# Designing a minibinder against a STAS/SEC14 domain protein

The surface covered by the binder was a largely hydrophobic patch of helices and neighbouring loops on a bacterial STAS/SEC14 domain-containing protein. The binder was a chain of 65 residues folded into two helices. All structures and outcomes here were computed, and none was tested by experiment.

Target sequence: MLKLLSGFDHDTVAIRASGVVTGEDYDQELLPVIEEKLKDHACIKLWYEFDEAFEGISVGTLWDDAKLGLFHLTDFYRVAFITDSRLVAGMANALAYMIPCPVKVFERSETGQALQWMKESETSETV

Starting binder sequence: SEERERERRFRARLKELYPELLPPLIAEIVEVAEAGGPDAPREILAILLRYGRRFRRILRRVRAQ

At the start, the binder's first helix ran from the target loops bearing T74 and P100 toward target W63 and V59. Its second helix lay along the target helix spanning L87 to M98. Each variant was made from the best design so far, the incumbent, and compared with it. Mutations were carried forward only when a variant became the incumbent.

## 1. Positions 34, 55 and 63

The binder was changed from E to Y at position 34, F to M at position 55 and R to M at position 63. E34 had no lasting contact, F55 rested on target M98, and R63 hydrogen-bonded to the backbone of target P100. Computed binding went down sharply. The variant could not be placed reliably on the target, and no single mutation could be blamed.

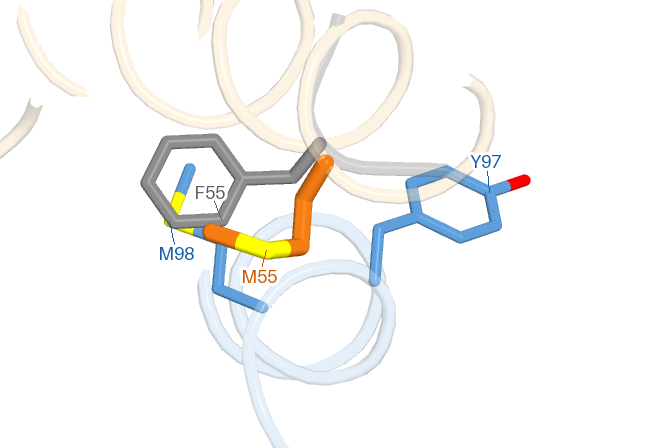
F to M at position 55, overlaid on the earlier pose, with the old side chain gray, the new one orange and target Y97 and M98 blue. Throughout, dashed lines are the polar contacts of just the one model drawn; the text goes by what most predictions agree on, which may be fewer bonds.

## 2. Positions 4, 19 and 30

This variant combined R to Y at position 4, P to F at position 19 and V to W at position 30. R4 formed a salt bridge with target E125, P19 had no regular partner, and V30 lay against target W63. Predicted binding was far weaker, with no dependable model of the complex. Tryptophan may have been too bulky for the valine's place, although it was not tested alone.

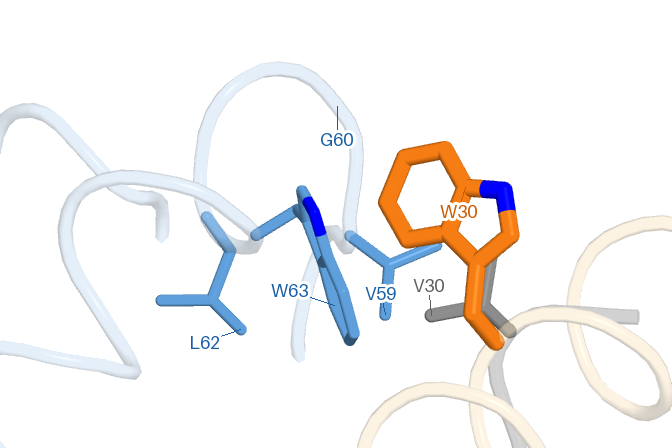
V to W at position 30, beside target V59, G60, L62 and W63.

## 3. Positions 11 and 51

The mutations were R to V at position 11 and Y to L at position 51. R11 hydrogen-bonded to the target backbone at T74 and F76 and touched T74 and P100, while Y51 only grazed target M98. The result was a much poorer predicted binder whose placement was uncertain. A valine side chain cannot donate hydrogen bonds, so an anchor on the loop may have been lost.

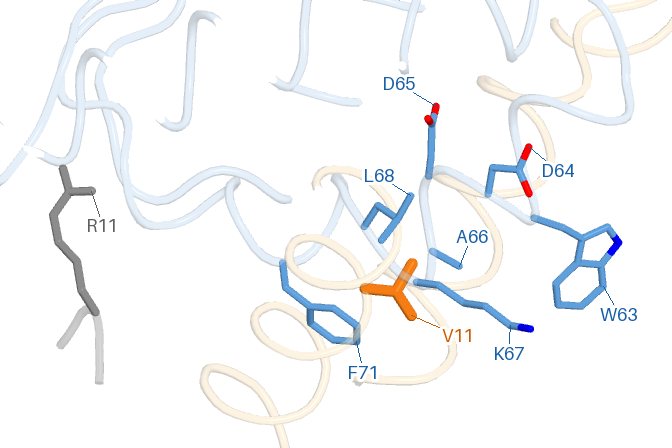
R to V at position 11, overlaid on the earlier pose, with target W63 through L68 and F71.

## 4. Positions 48 and 55

The second helix received L to H at position 48 and F to S at position 55. L48 sat against target M91 and L95, and F55 against target M98. By the score, the variant was far inferior, and no convincing complex emerged. Both mutations put polar groups opposite nonpolar side chains, where shedding water would probably bring little return.

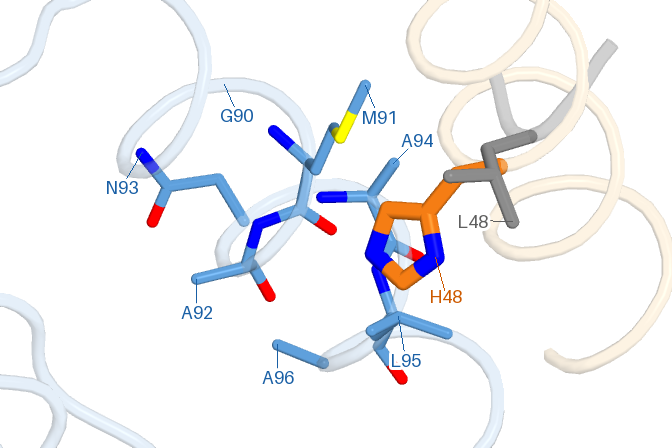
L to H at position 48, overlaid on the earlier pose, with target G90 through A96.

## 5. Position 59

A single mutation, L to Q at position 59, replaced a leucine that lightly brushed target Y97 and I99. Computed binding went up, and the variant became the incumbent.

Q59 hydrogen-bonded to the backbone of target Y97 and rested on P100. Carbonyl groups at the end of a helix often lack partners, which probably explained why an amide suited this spot. Elsewhere, binder K15 gained a salt bridge to target D75, R56 a hydrogen bond to the backbone of target A96, and L14 a contact with target T74. Binder R4 lost its salt bridge, R11 its contact with target P100, and L45 its contact with target L87.

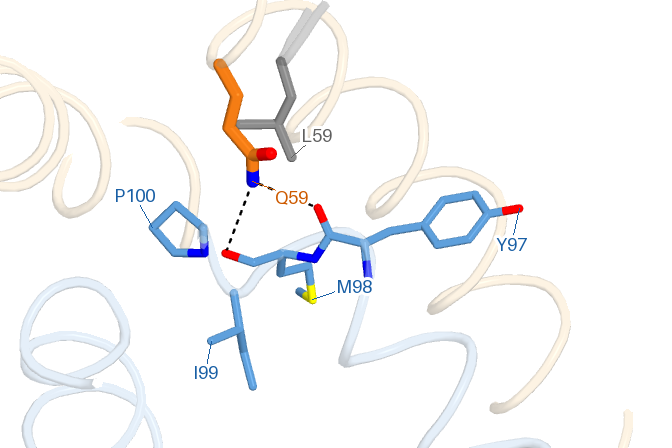
L to Q at position 59, with target Y97, M98, I99 and P100.

## 6. Position 45

The mutation L to I at position 45 altered a residue lying over target G90 and M91. Predicted binding was essentially unchanged, so the incumbent stayed. Isoleucine covered the same two residues, suggesting that either branching pattern fitted. Binder I29 and L48 picked up target W63 and A94, respectively, while binder I44 let go of target M91.

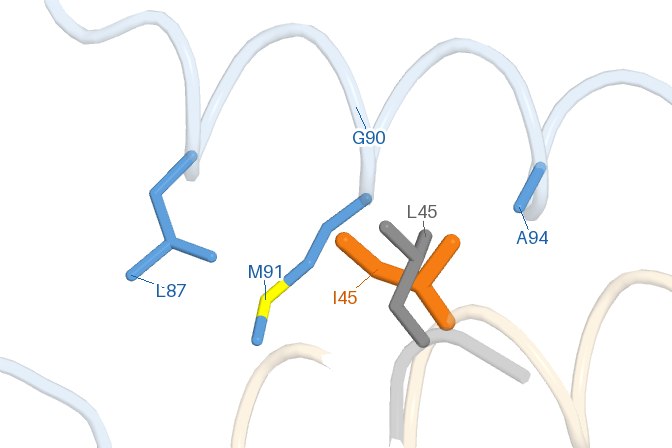
L to I at position 45, with target L87, G90, M91 and A94.

## 7. Positions 18, 48 and 53

Three mutations came together: Y to M at position 18, L to S at position 48 and R to G at position 53. Y18 lay against target L73 and T74 and hydrogen-bonded to the M98 backbone. L48 touched target M91, and R53 skimmed target Y97. Computed binding went far down, leaving no trustworthy pose. Losing the tyrosine hydroxyl, shrinking the leucine or loosening the helix with glycine could each have contributed.

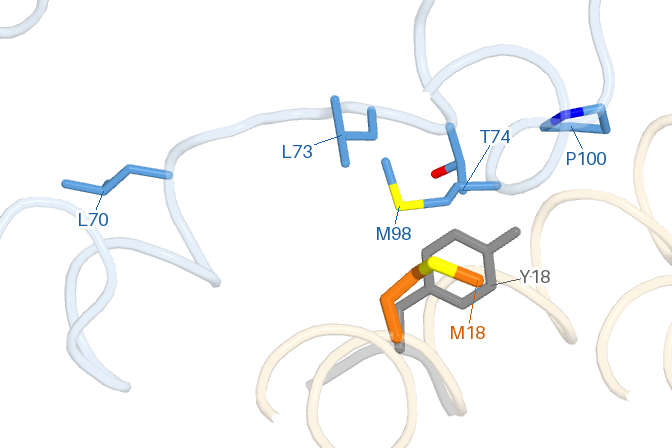
Y to M at position 18, among target L70, L73, T74, M98 and P100.

## 8. Positions 11 and 25

Here R to F at position 11 accompanied L to G at position 25. In the incumbent, R11 touched target C43 and L25 touched target M98. This was a far poorer predicted binder, and its position on the target was unresolved. Phenylalanine lacks arginine's polar tip, while glycine removes a hydrophobic side chain and tends to destabilize helices, so either may have been responsible.

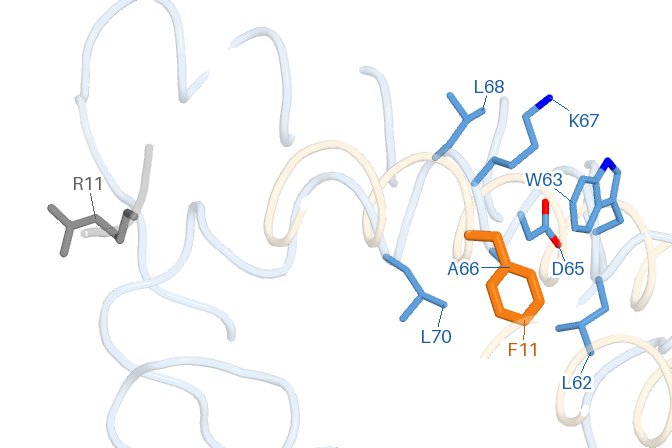
R to F at position 11, overlaid on the earlier pose, with target residues including W63, D65 and L68.

## 9. Positions 14 and 56

The variant carried L to S at position 14 and R to F at position 56. L14 spanned target T74 and P100, while R56 lay along target Y97 and hydrogen-bonded to the backbone of A96 and Y97. Predicted binding was much weaker.

S14 scarcely reached the leucine's partners, and F56 stayed on target Y97 without the hydrogen bonds. Binder K15 lost its salt bridge and Q59 its bond to target Y97. Some new packing appeared elsewhere, apparently too little to offset these losses.

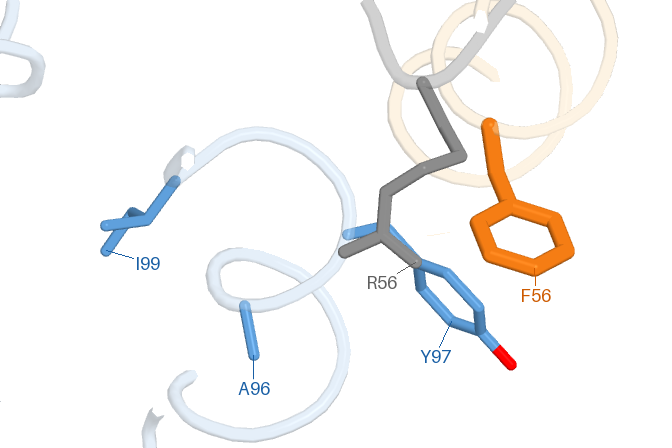
R to F at position 56, with target A96, Y97 and I99.

## 10. Position 52

The mutation G to L at position 52 added a side chain where the binder had only faint contact with target Y97 and M98. The variant proved far inferior by the score and had no reliable bound arrangement. Glycine probably left room for the target helix to approach, and leucine may have blocked that space.

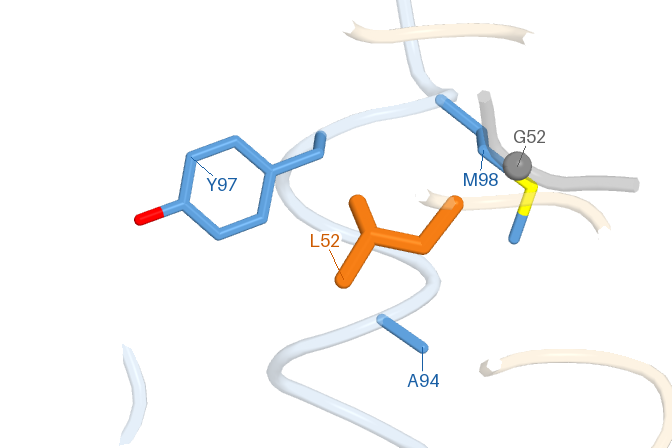
G to L at position 52, opposite target A94, Y97 and M98.

## 11. Positions 23 and 26

The first helix received P to R at position 23 and I to M at position 26. P23 had no persistent contact, and I26 just reached target W63 and A66. Predicted binding was stronger, and both mutations passed into the new incumbent.

R23 formed a salt bridge with target D65 and leaned on L68, while M26 settled against target W63 and F71. Binder I29 gained target V59, though R56 lost its bond to target A96. Charge pairing, methionine's flexible fit against aromatic rings and removal of a proline from a helix were all plausible benefits, but their shares could not be separated.

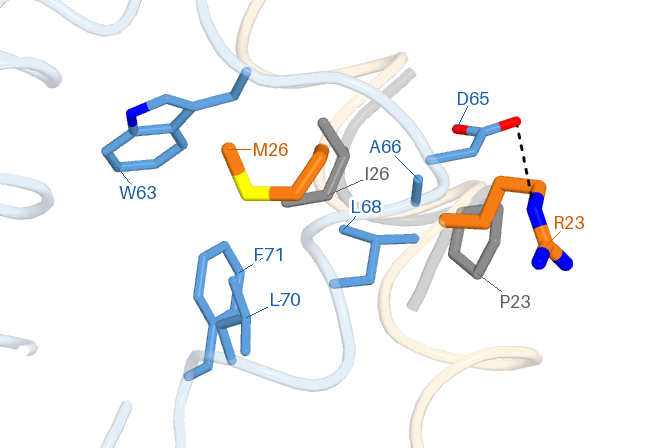
P to R at position 23 and I to M at position 26, with target residues including W63, D65, L68 and F71.

## 12. Position 15

The mutation K to R at position 15 exchanged the residue that formed a salt bridge with target D75. Computed binding held about level, and the incumbent kept its lysine. Arginine made the same bridge, so either positive side chain seemed adequate.

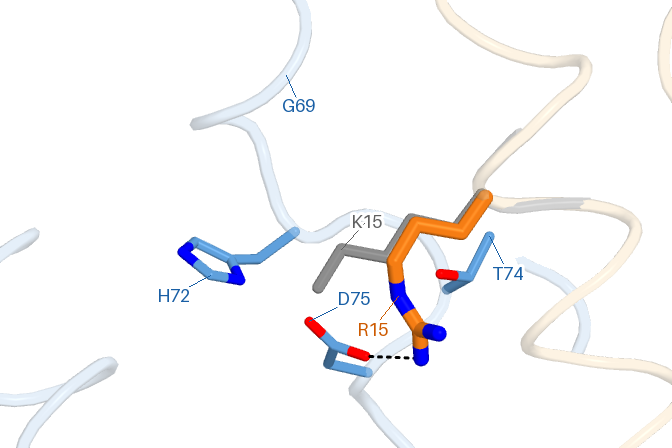
K to R at position 15, with target G69, H72, T74 and D75.

## 13. Position 22

A leucine resting on target L68 was changed by L to M at position 22. The variant was comparable by the score and was not retained. M22 instead met target F71, L73 and M98. The contacts did not explain why this wider reach brought no advantage.

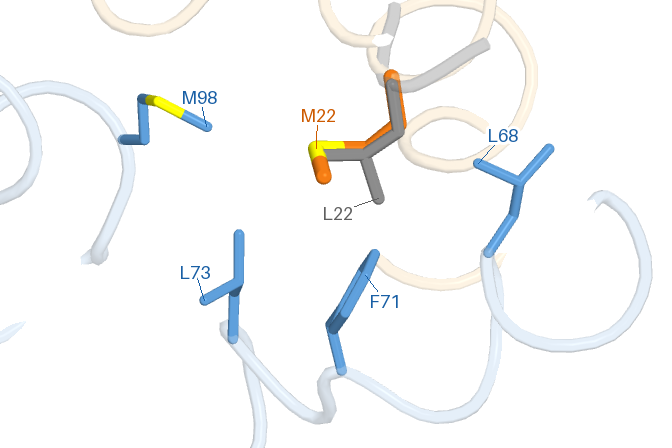
L to M at position 22, among target L68, F71, L73 and M98.

## 14. Positions 4, 29 and 55

This variant joined R to H at position 4, I to F at position 29 and F to I at position 55. The old residues touched target E125, V59 and M98, respectively. It was a better predicted binder and took over as the incumbent.

H4 had no stable contact, whereas F29 remained on target V59 and I55 on target M98. With no new partners, the gain perhaps came from a better fit at existing contacts, but this comparison could not assign it to one mutation.

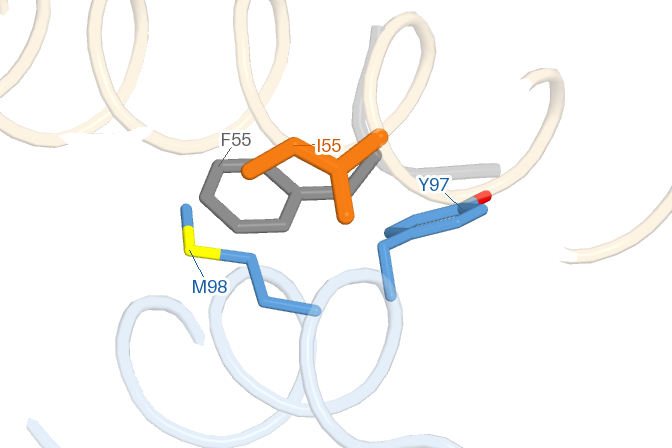
F to I at position 55, beside target Y97 and M98.

## 15. Positions 19, 48 and 63

The mutations were P to M at position 19, L to F at position 48 and R to F at position 63. L48 pressed against target M91 and M98. P19 had marginal contact with target L68 and G69, as did R63 with target P100. Computed binding went down steeply, and the complex could not be modelled with confidence. A rigid ring may have crowded the two target methionines, though the other mutations remained possible causes.

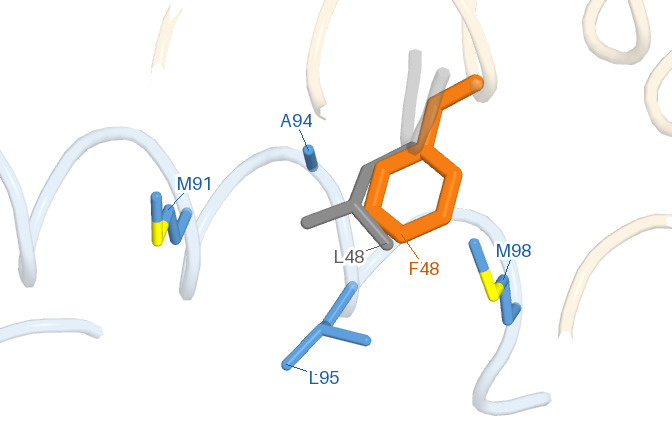
L to F at position 48, overlaid on the earlier pose, with target M91, A94, L95 and M98.

## 16. Position 48

On its own, L to R at position 48 replaced the leucine that met target M91 and M98. Predicted binding was far weaker.

The binder shifted, and R48 lay against target A94 and Y97. Binder L22, F29 and P41 parted from target L73, V59 and L87, respectively, although binder E34 gained a hydrogen bond to the V59 backbone. The hydrophobic site probably could not accommodate a charge, in keeping with the earlier variants that carried histidine or serine here.

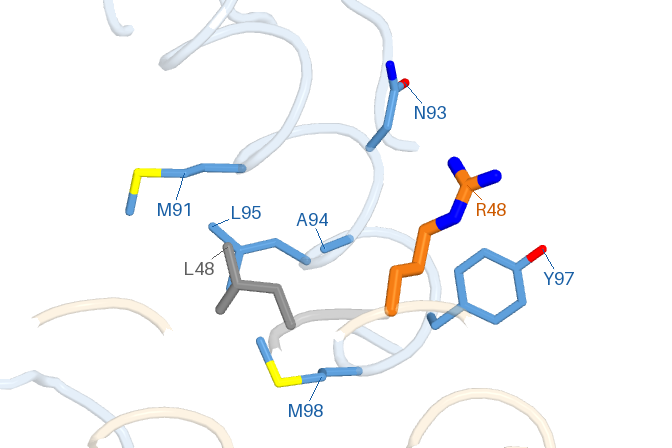
L to R at position 48, with target residues including M91, A94, Y97 and M98.

## 17. Position 55

The mutation I to F at position 55 restored the starting residue where isoleucine touched target M98. The variant was inferior by the score, so I55 stayed. F55 also touched M98, and binder R23 gained packing against target D65, so the contacts did not account for the decline. The reversal nevertheless isolated a preference for isoleucine and suggested that it had contributed to variant 14.

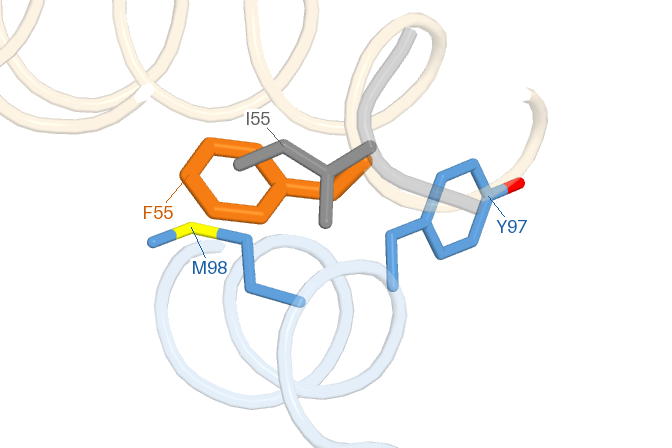
I to F at position 55, beside target Y97 and M98.

## 18. Position 53

With R to K at position 53, the variant changed a residue at the fringe of target Y97. Predicted binding was about the same, and the incumbent stood. K53 made fuller contact with Y97 while binder V30 lost target V59, changes that may have cancelled out.

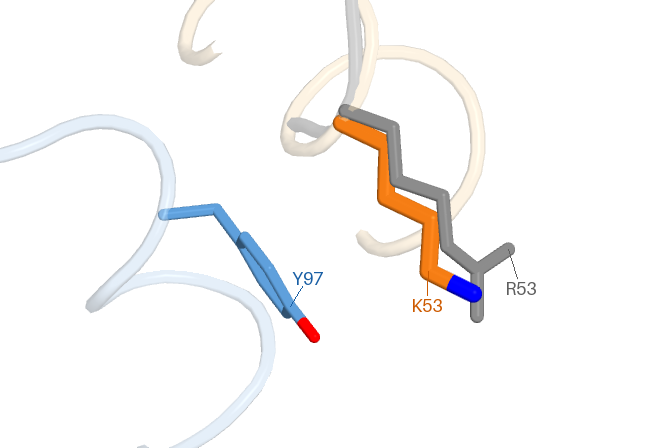
R to K at position 53, next to target Y97.

## 19. Positions 23 and 63

This variant paired R to Y at position 23 with R to V at position 63. R23 formed a salt bridge with target D65 and touched L68, while R63 only brushed target P100. It was a much poorer predicted binder, with no credible pose. Tyrosine could not supply the positive charge for the bridge, a likely cause, though an effect of the valine could not be excluded.

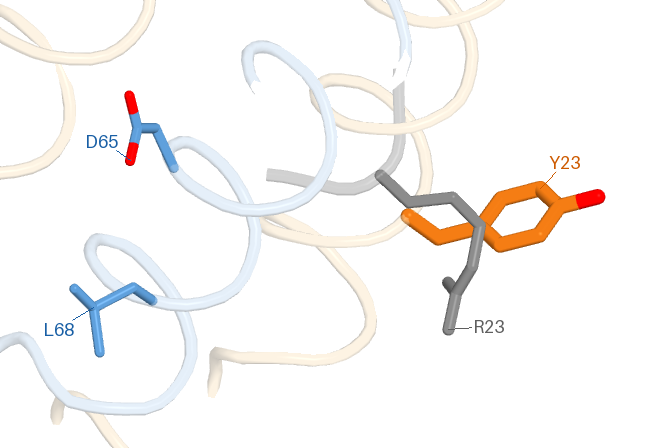
R to Y at position 23, with target D65 and L68.

## What the target wanted from a binder

The best design was variant 14, which had a confidently modelled interface and far stronger predicted binding than the start. It carried R to H at position 4, P to R at position 23, I to M at position 26, I to F at position 29, F to I at position 55 and L to Q at position 59.

Final binder sequence: SEEHERERRFRARLKELYPELLRPLMAEFVEVAEAGGPDAPREILAILLRYGRRIRRIQRRVRAQ

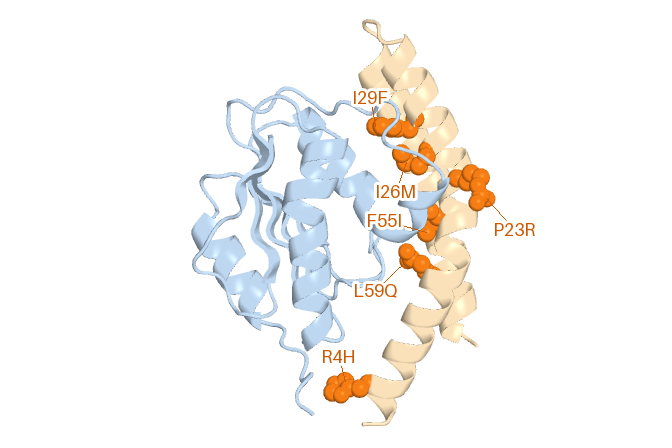
The final complex, with the target pale blue, the binder pale orange and the side chains that differ from the start as orange spheres.

The predictions favored a hydrophobic centre, with binder L25, L48 and I55 around target M98, and binder I44, L45 and L48 on target M91. Isoleucine was preferred to phenylalanine at position 55, whereas position 45 accepted either leucine or isoleucine. The nonpolar surface continued through binder M26, on target W63, L68 and F71, and through binder F29, V30 and A33, on target V59.

Around this centre, they favored side chains able to hydrogen-bond to the target backbone: binder R11 to T74 and F76, Y18 to M98, R56 to A96 and Y97, and Q59 to Y97 and M98. Of these, only Q59 was shown to help by a single mutation. Binder F10 and L14 covered target P100, and positive residues at binder positions 15 and 23 paired with target D75 and D65.

The predictions argued most directly against arginine in place of binder L48 and leucine in place of binder G52. Less certainly, because the mutations came in groups, they also disfavored trading hydrophobic contacts for small or polar residues and removing the side chains that reached the target's backbone or its acidic D65.